# Reshaping a Two-Helix Binding Face Against ClpS, One Trial at a Time

Target, ATP-dependent Clp protease adapter protein ClpS: MPQNKKSQKSDSGMGVDLLDKEKSKNKIQKPSKYQVIYYNDDFTPMDLVTISLCHFFHHSVEKATKITLDIHEKEKGIAGGPYSKEIADTKTLKVVQFFRRAGFPLLAKAEKVE

Starting design, an 87-residue minibinder: GEEEEEDDELEKEFFEPLEEAIDEFEERLEKRGHLSPAEKKRKYKKFVEYLIEFFRRFLEALRKGKRISAEDIAEAFEEFLEKVLSQ

The predicted pose of the binder on its target:
């Protein structure tokens, strides 16, 4: 008999507030978060990188430009995040598809934050 | 603060027409069934070259304090779409 029938406490009504506090405490242990990383290459135009950062990650032009310069100088940069794994994977796929259709080899990856 | 909020509104006015232009270009390119895959790729590359050039002009206008309305941006993209696709 599983002792974790919390619906019994909800039926009794007296344990509900305690369960809510325990559930709030458990929310502190959230799933891992992910960020999308762009990697530098010698072929992708820097302005197209900036455009993509605005389009896919909704950065201001100024922030997207700073990220683009960081990628160029430091070989990679954080395009966006933190996201759930599913959202980061989706954005990464869309970014890579955009650059491949445009004819450029820019690499993007969803990487765990931490 | 307030200047940063005004810049955000101007940039949103640029990026909404940009998103629409990308979607519209892809839709019109697919509807041109007479174009070979190689021709479609070439037109896509011309479109991307235009995006970059227009983006640079937009940045220059922002630096000079010039306003560009979303309607002007959309009109410029439509004009370019017609040129690239009509060849």
């Amino acid at each position: 008999m599983p002792q974790n029938k919390k619906s019994q406490k909800s039926d009794s009504g007296m344990g509900v507030d305690l369960l809510d506090k325990e559930k709030s405490k458990n929310k502190i242990q959230k799933p891992s978060k992910y960020q999308v990383i762009y990697y530098n290459d010698d072929f992708t135009p820097m302005d197209l990188v900036t455009i993509s950062l605005c389009h896919f990650f909704h950065h201001s032009v100024e922030k997207a430009t700073k990220i683009t310069l960081d990628i160029h100088e430091k070989e990679k940069g954080i395009a966006g995040g933190p996201y759930s794994k599913e959202i980061a994977d989706t954005k990464t796929l869309k970014v890579v598809q955009f650059f491949r259709r445009a004819g450029f080899p820019l690499l993007a990856k969803a990487e765990k934050v931490e | 603060g307030e200047e940063e909020e005004e810049d955000d509104e101007l940039e949103k006015e640029f990026f909404e027409p940009l998103e629409e232009a990308i979607d519209e270009f892809e839709e019109r390119l697919e509807k041109r069934g007479h174009l070979s895959p190689a021709e479609k790729k070439r037109k896509y590359k011309k479109f991307v070259e235009y995006l970059i050039e227009f983006f640079r002009r937009f940045l220059e206008a922002l630096r000079k304090g010039k306003r560009i309305s979303a309607e002007d941006i959309a009109e410029a993209f439509e004009e370019f779409l017609e040129k690239v696709l009509s060849q």

ClpS is an adapter that hands certain proteins to the Clp protease for degradation. The site used here joins two helical stretches of the target, one running from D47 to V61 and one from F98 to A102, with the loop residues P45, S60, G103 and F104 at the edges. It mixes greasy patches (L48, I51, V61, F98) with charged residues (D47, R100, R101).

The binder meets it with two helices. In helix 1 of the starting design, E11, F15, E19 and E26 face the target; in helix 2, Y44, V48, I52, F55, R56 and L59 do.

Every structure and every ranking below is a computer model's opinion of the interface, not a laboratory measurement. Each trial is compared with the working design, the best one so far.

## 1. E11Y, K45L and F55Y

Made together, these three swaps gave a design inferior by the score, so the starting design remained the working design. Before, E11 in helix 1 hydrogen-bonded to the backbone of the target's V61, and F55 in helix 2 lay against T50, I51 and V61. K45, also in helix 2, made only slight contact with A102 and G103. Afterwards the model could not place the binder reliably. The tyrosine at 55 adds a polar hydroxyl beside greasy residues, which may have hurt, but the trial cannot separate the three swaps.

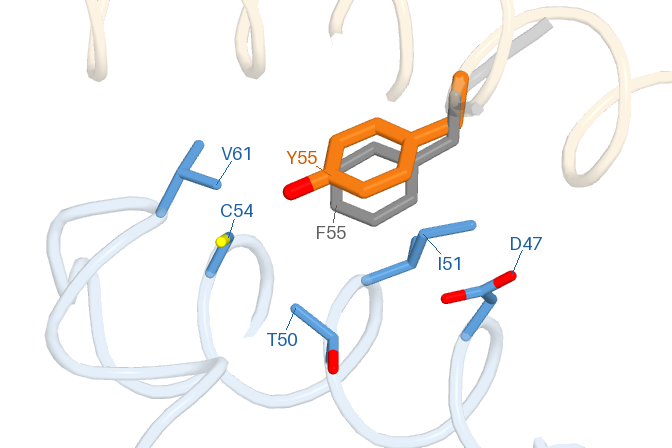
F55Y laid onto the earlier design's pose, with the old side chain gray, the new one orange, and target residues D47, T50, I51, C54 and V61 blue. These views use one predicted model apiece and draw its polar contacts as dashes; the text follows the consensus of the predictions, so the two can differ.

## 2. F55R

This single swap underperformed the working design in silico, and it was not kept. F55 had covered T50, I51 and V61 on the target with a large nonpolar ring. With arginine there, no trustworthy placement emerged. A likely reason is that a positive charge is poorly suited to the greasy surface of I51 and V61.

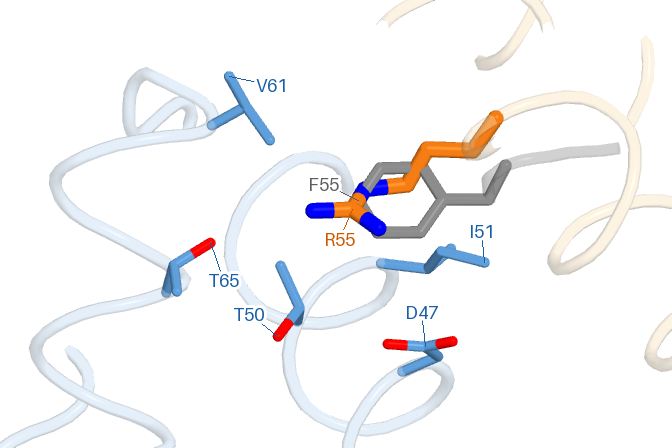
F55R, shown with target residues D47, T50, I51, V61 and T65.

## 3. F55R and L59V

The pair was predicted to diminish binding, so the working design did not change. L59 sits one helical turn after F55 and rested on the target's V61. Neither new side chain could be assigned a dependable contact. Since F55R had already ranked worse alone, this result says little about L59V, which trims a nonpolar side chain without changing its character.

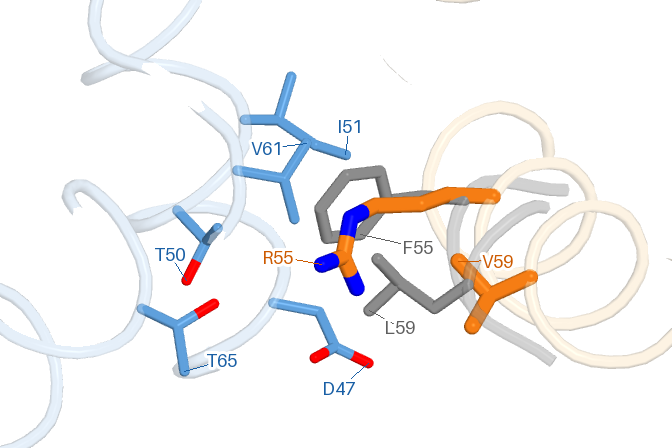
F55R and L59V, shown with target residues D47, T50, I51, V61 and T65.

## 4. E19R and R56G

With these two swaps the modelled interface deteriorated, and the working design stood. E19 in helix 1 had rested against the target's H55, while R56 in helix 2 had formed a salt bridge with D47. The model gave no firm pose for the variant. Glycine has no side chain with which to cover D47, which may have contributed, but the share owed to E19R is unknown.

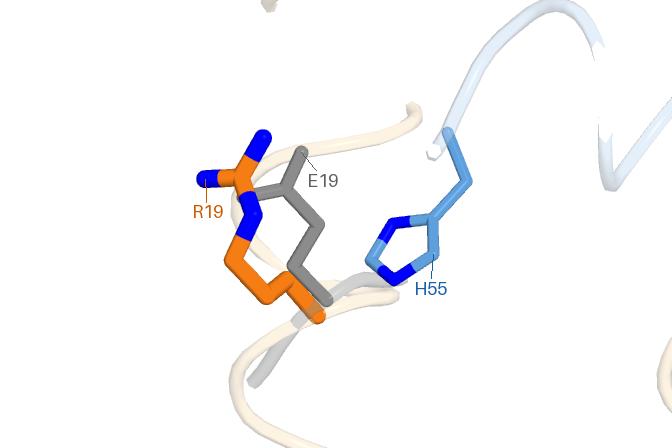
E19R laid onto the earlier design's pose, shown with target residue H55.

## 5. K45R

This swap was expected to enhance affinity, and the variant became the working design. The lysine in helix 2 had only grazed A102 and G103. The arginine formed a hydrogen bond to the backbone of A102 and lay against F104. Both residues are positively charged, so charge alone does not explain the gain; arginine's larger head group, with more ways to hydrogen-bond, probably does.

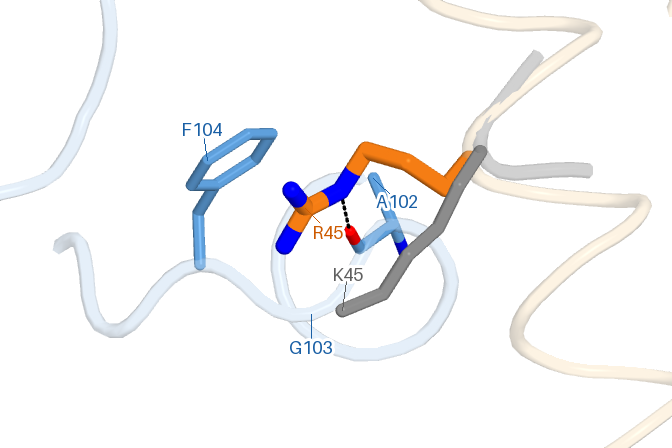
K45R, shown with target residues A102, G103 and F104.

## 6. I22L, Y44F and R56L

The trio was predicted to boost binding by a large margin, and all three swaps were carried forward. In helix 1, L22 settled on F98, which I22 had only brushed. In helix 2, F44 kept the tyrosine's contacts with R101 and A102 and added F98. L56 gave up the salt bridge with D47 but still lay against that residue. Elsewhere, D7 reached S60 and E11 hydrogen-bonded to H58, while V48 lost A102. Losing the tyrosine's hydroxyl may suit the nonpolar F98, though no single swap can claim the gain.

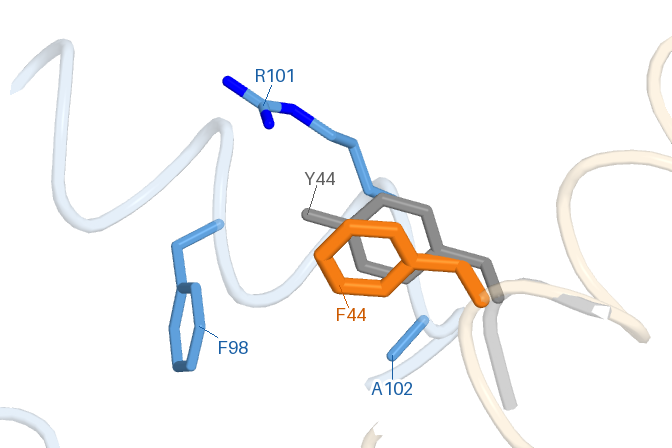
Y44F, shown with target residues F98, R101 and A102.

## 7. L10N and R67Y

Together these swaps outperformed the working design in silico and replaced it. Neither position explains why: L10 in helix 1 had barely met V61 and N10 held no steady contact, while residue 67, in a loop, touched nothing on the target before or after. The changes appeared nearby. E11 regained its hydrogen bond to the backbone of V61 and lay against that residue, and L18 now covered H55. In exchange, D7 lost S60 and E11 lost H58. How the swaps led to this is unclear.

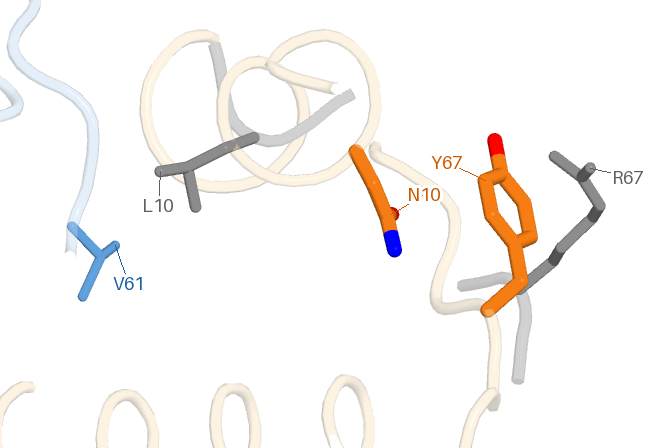
L10N and R67Y, shown with target residue V61.

## 8. L18V and K41N

This pair was inferior by a wide margin, and the working design was retained. V18 in helix 1 still lay against H55. At the start of helix 2, K41 had rested on G103, but N41 only skimmed R101. The whole pose moved, and R45 lost both its hydrogen bond to the A102 backbone and its contact with F104. Asparagine is much shorter than lysine and may not reach far enough, although L18V was changed at the same time.

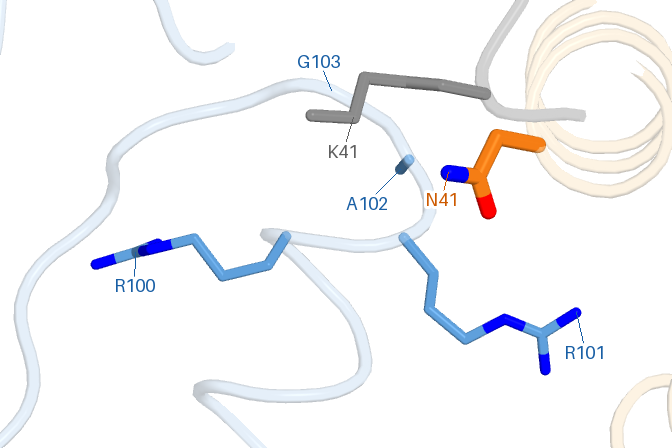
K41N, shown with target residues R100, R101, A102 and G103.

## 9. R45A, F55Q and L56V

All three swaps fall in helix 2, and the combination was predicted to diminish binding severely; it was dropped. R45 had hydrogen-bonded to the backbone of A102 and G103 and covered F104, F55 had filled the space by T50, I51 and V61, and L56 had lain on D47. None of these contacts could be confirmed in the variant. Alanine is too small to replace arginine's contacts, and glutamine puts a polar group where a ring had been, so either could have contributed.

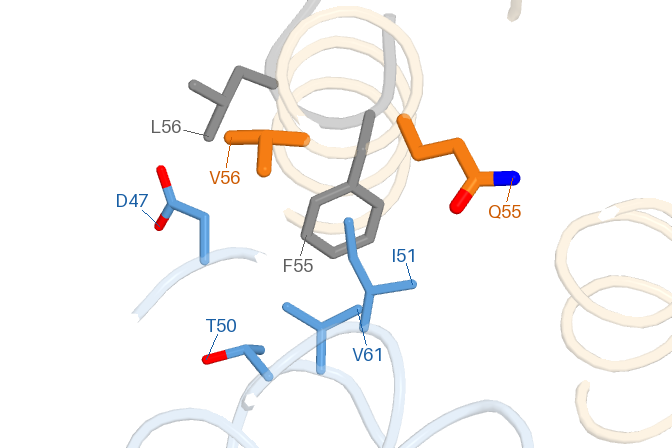
F55Q and L56V, shown with target residues D47, T50, I51 and V61.

## 10. L51V, E79K and E82K

The modelled interface deteriorated greatly with these swaps, leaving the working design in place. L51 in helix 2 had rested on the target's I51, and the shorter valine made no steady contact. Residues 79 and 82, in helix 3, touched nothing on the target either way. The pose also shifted, costing L18 its contact with H55, I52 its contact with P45, and L56 its contact with D47. The smaller side chain at 51 is a plausible cause, but the two charge reversals cannot be ruled out.

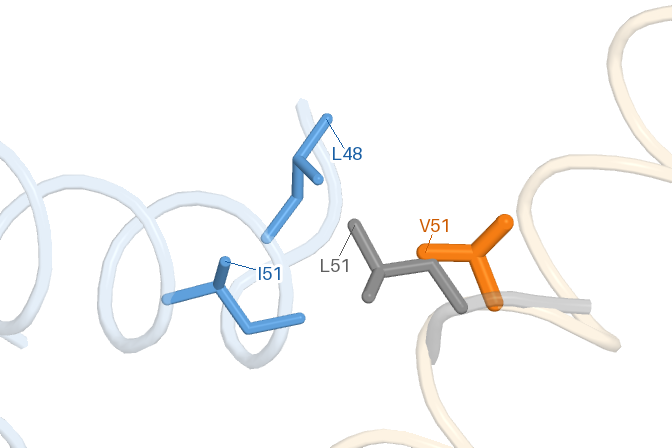
L51V, shown with target residues L48 and I51.

## 11. E19D

This swap left the ranking essentially unchanged, so the working design kept E19. The glutamate had only lightly touched H55, and the aspartate lay against it more fully. Against that, the binder's E4 now sat near the target's E62, two negative charges close together. Because aspartate keeps the same charge in a slightly shorter side chain, a small effect is unsurprising.

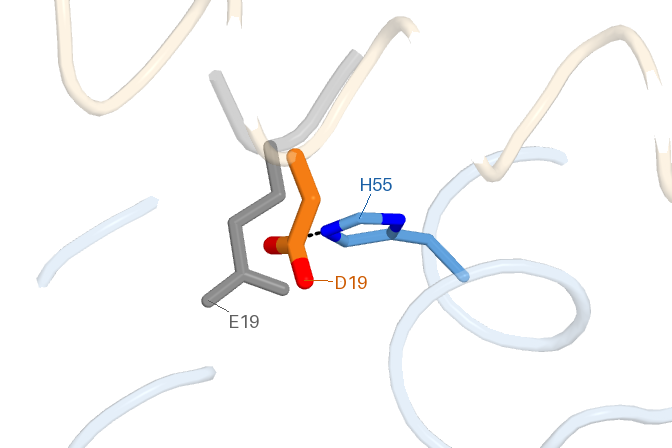
E19D, shown with target residue H55.

## 12. P17G and K41Q

The modelled interface improved with this pair, which became the working design. Residue 17 in helix 1 had no steady contact with the target before or after. At 41, lysine's contact with G103 gave way to a hydrogen bond from glutamine to the backbone of R100, and V48 regained A102. Glutamine is uncharged, which may be more comfortable beside R100 and R101 than lysine was, but P17G could also have played a part.

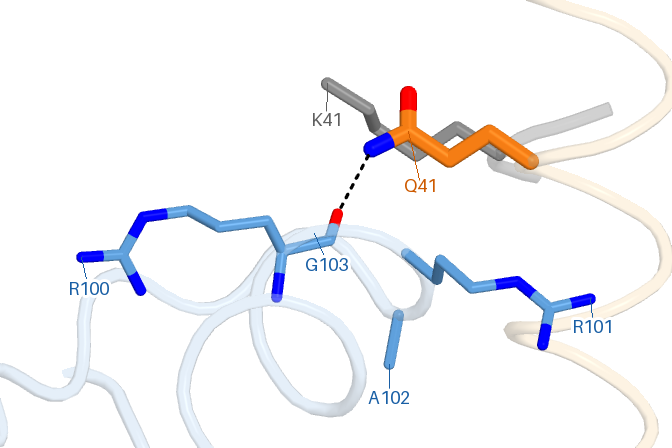
K41Q, shown with target residues R100, R101, A102 and G103.

## 13. F25D and Q41W

These swaps were expected to reduce affinity sharply, and neither was kept. F25 in helix 1 had only slight contact with R101, while Q41 held its hydrogen bond to the R100 backbone. The variant had no reliable pose. Tryptophan lacks glutamine's amide and is far bulkier, which may have cost that hydrogen bond. An aspartate near R101 might have looked favorable on charge alone, yet it did not rescue the pair.

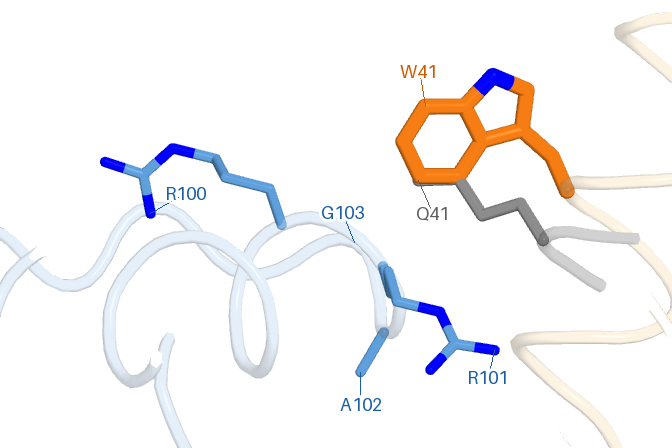
Q41W laid onto the earlier design's pose, shown with target residues R100, R101, A102 and G103.

## 14. F25Q, F44L and I52L

The three swaps together underperformed by a large margin, so the working design stayed as it was. F44 had covered F98, R101 and A102, and I52 had lain against P45 and L48. After the change, the model could not fix the binder in place. Leucine at 44 is nonpolar but lacks the flat aromatic ring, a possible loss beside F98. The trial does not show which swap mattered most.

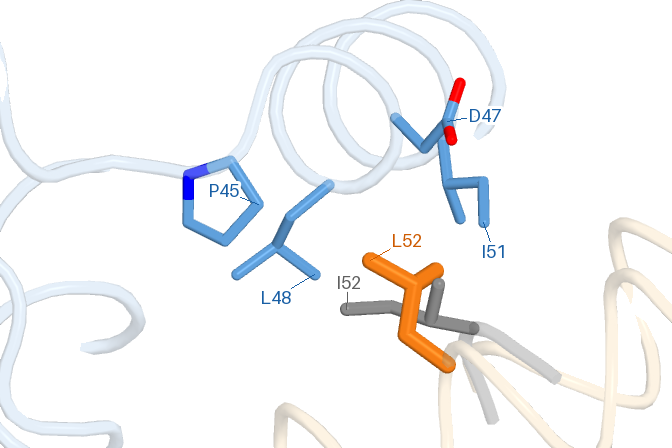
I52L, shown with target residues P45, D47, L48 and I51.

## 15. F15T

This lone swap was far inferior by the score and was set aside. F15, in the middle of helix 1, had touched I51, C54 and H55; T15 kept only C54. L18 moved from H55 to I51, F55 gained D47, Q41 lost its hydrogen bond to the R100 backbone, and R45 lost F104. Threonine is smaller and more polar, so it probably leaves much of this nonpolar surface uncovered.

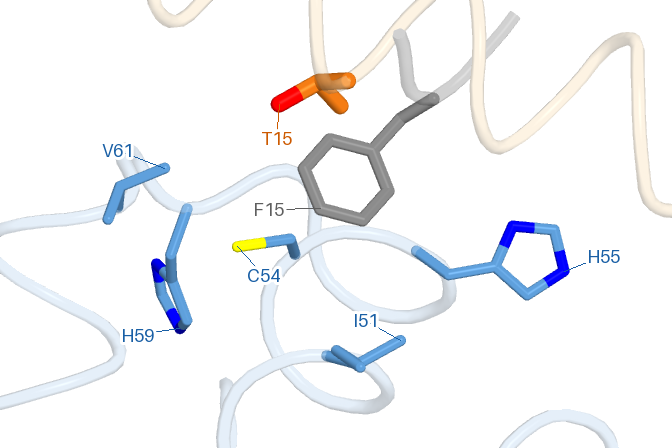
F15T, shown with target residues I51, C54, H55, H59 and V61.

## 16. F55V

Valine at 55 was predicted to diminish binding drastically, and the working design kept its phenylalanine. The side chain's contacts with T50, I51 and V61 disappeared; V55 touched L48 instead, in a different overall pose. Valine is nonpolar too, so greasiness alone does not seem to be enough here. The size of the ring probably matters.

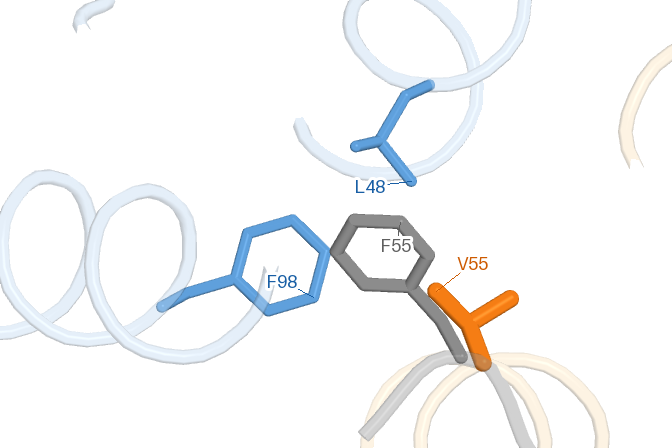
F55V, with the old binder laid onto the new pose, shown with target residues L48 and F98.

## The final design

The best design overall came from trial 12, and it ranked far better than the starting design. It carries L10N, P17G, I22L, K41Q, Y44F, K45R, R56L and R67Y.

Final design: GEEEEEDDENEKEFFEGLEEALDEFEERLEKRGHLSPAEKQRKFRKFVEYLIEFFLRFLEALRKGKYISAEDIAEAFEEFLEKVLSQ

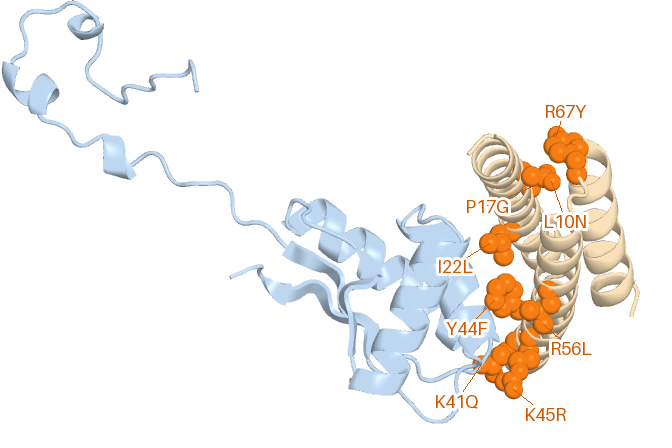
The whole final complex, with the target pale blue, the binder pale orange, and the side chains that differ from the start as orange spheres.

## What this target wants from a binder

The predictions favor a large aromatic anchor on each helix. At 55, phenylalanine covers T50, I51 and V61; arginine and valine each ranked worse alone, and tyrosine and glutamine appeared only in losing combinations. At 15, phenylalanine covers I51, C54 and H55, and threonine ranked far worse alone.

Near the target's R100 to F104 stretch, the predictions favor side chains that can hydrogen-bond to the backbone. Arginine at 45 has the clearest support, having been swapped in alone. Glutamine at 41 is promising, but it arrived with P17G. Phenylalanine at 44 suits F98 and A102, though it too came with other swaps.

Around these, nonpolar side chains at 48, 51, 52 and 59 cover L48, I51, P45 and V61. Leucine at 56 can rest on D47 without a salt bridge. At 19, glutamate and aspartate ranked about equally beside H55. E11 and E26 add a hydrogen bond to the V61 backbone and a salt bridge with R101, but neither was tested alone.

What to avoid, on this evidence, is charge or lost bulk at 55 and a small polar residue at 15. Shortened side chains at 41, 45 and 51 also look risky, though those trials changed several residues at once. The gains that came with swaps at 10, 17 and 67 remain unexplained by direct contacts, so they make weak general rules.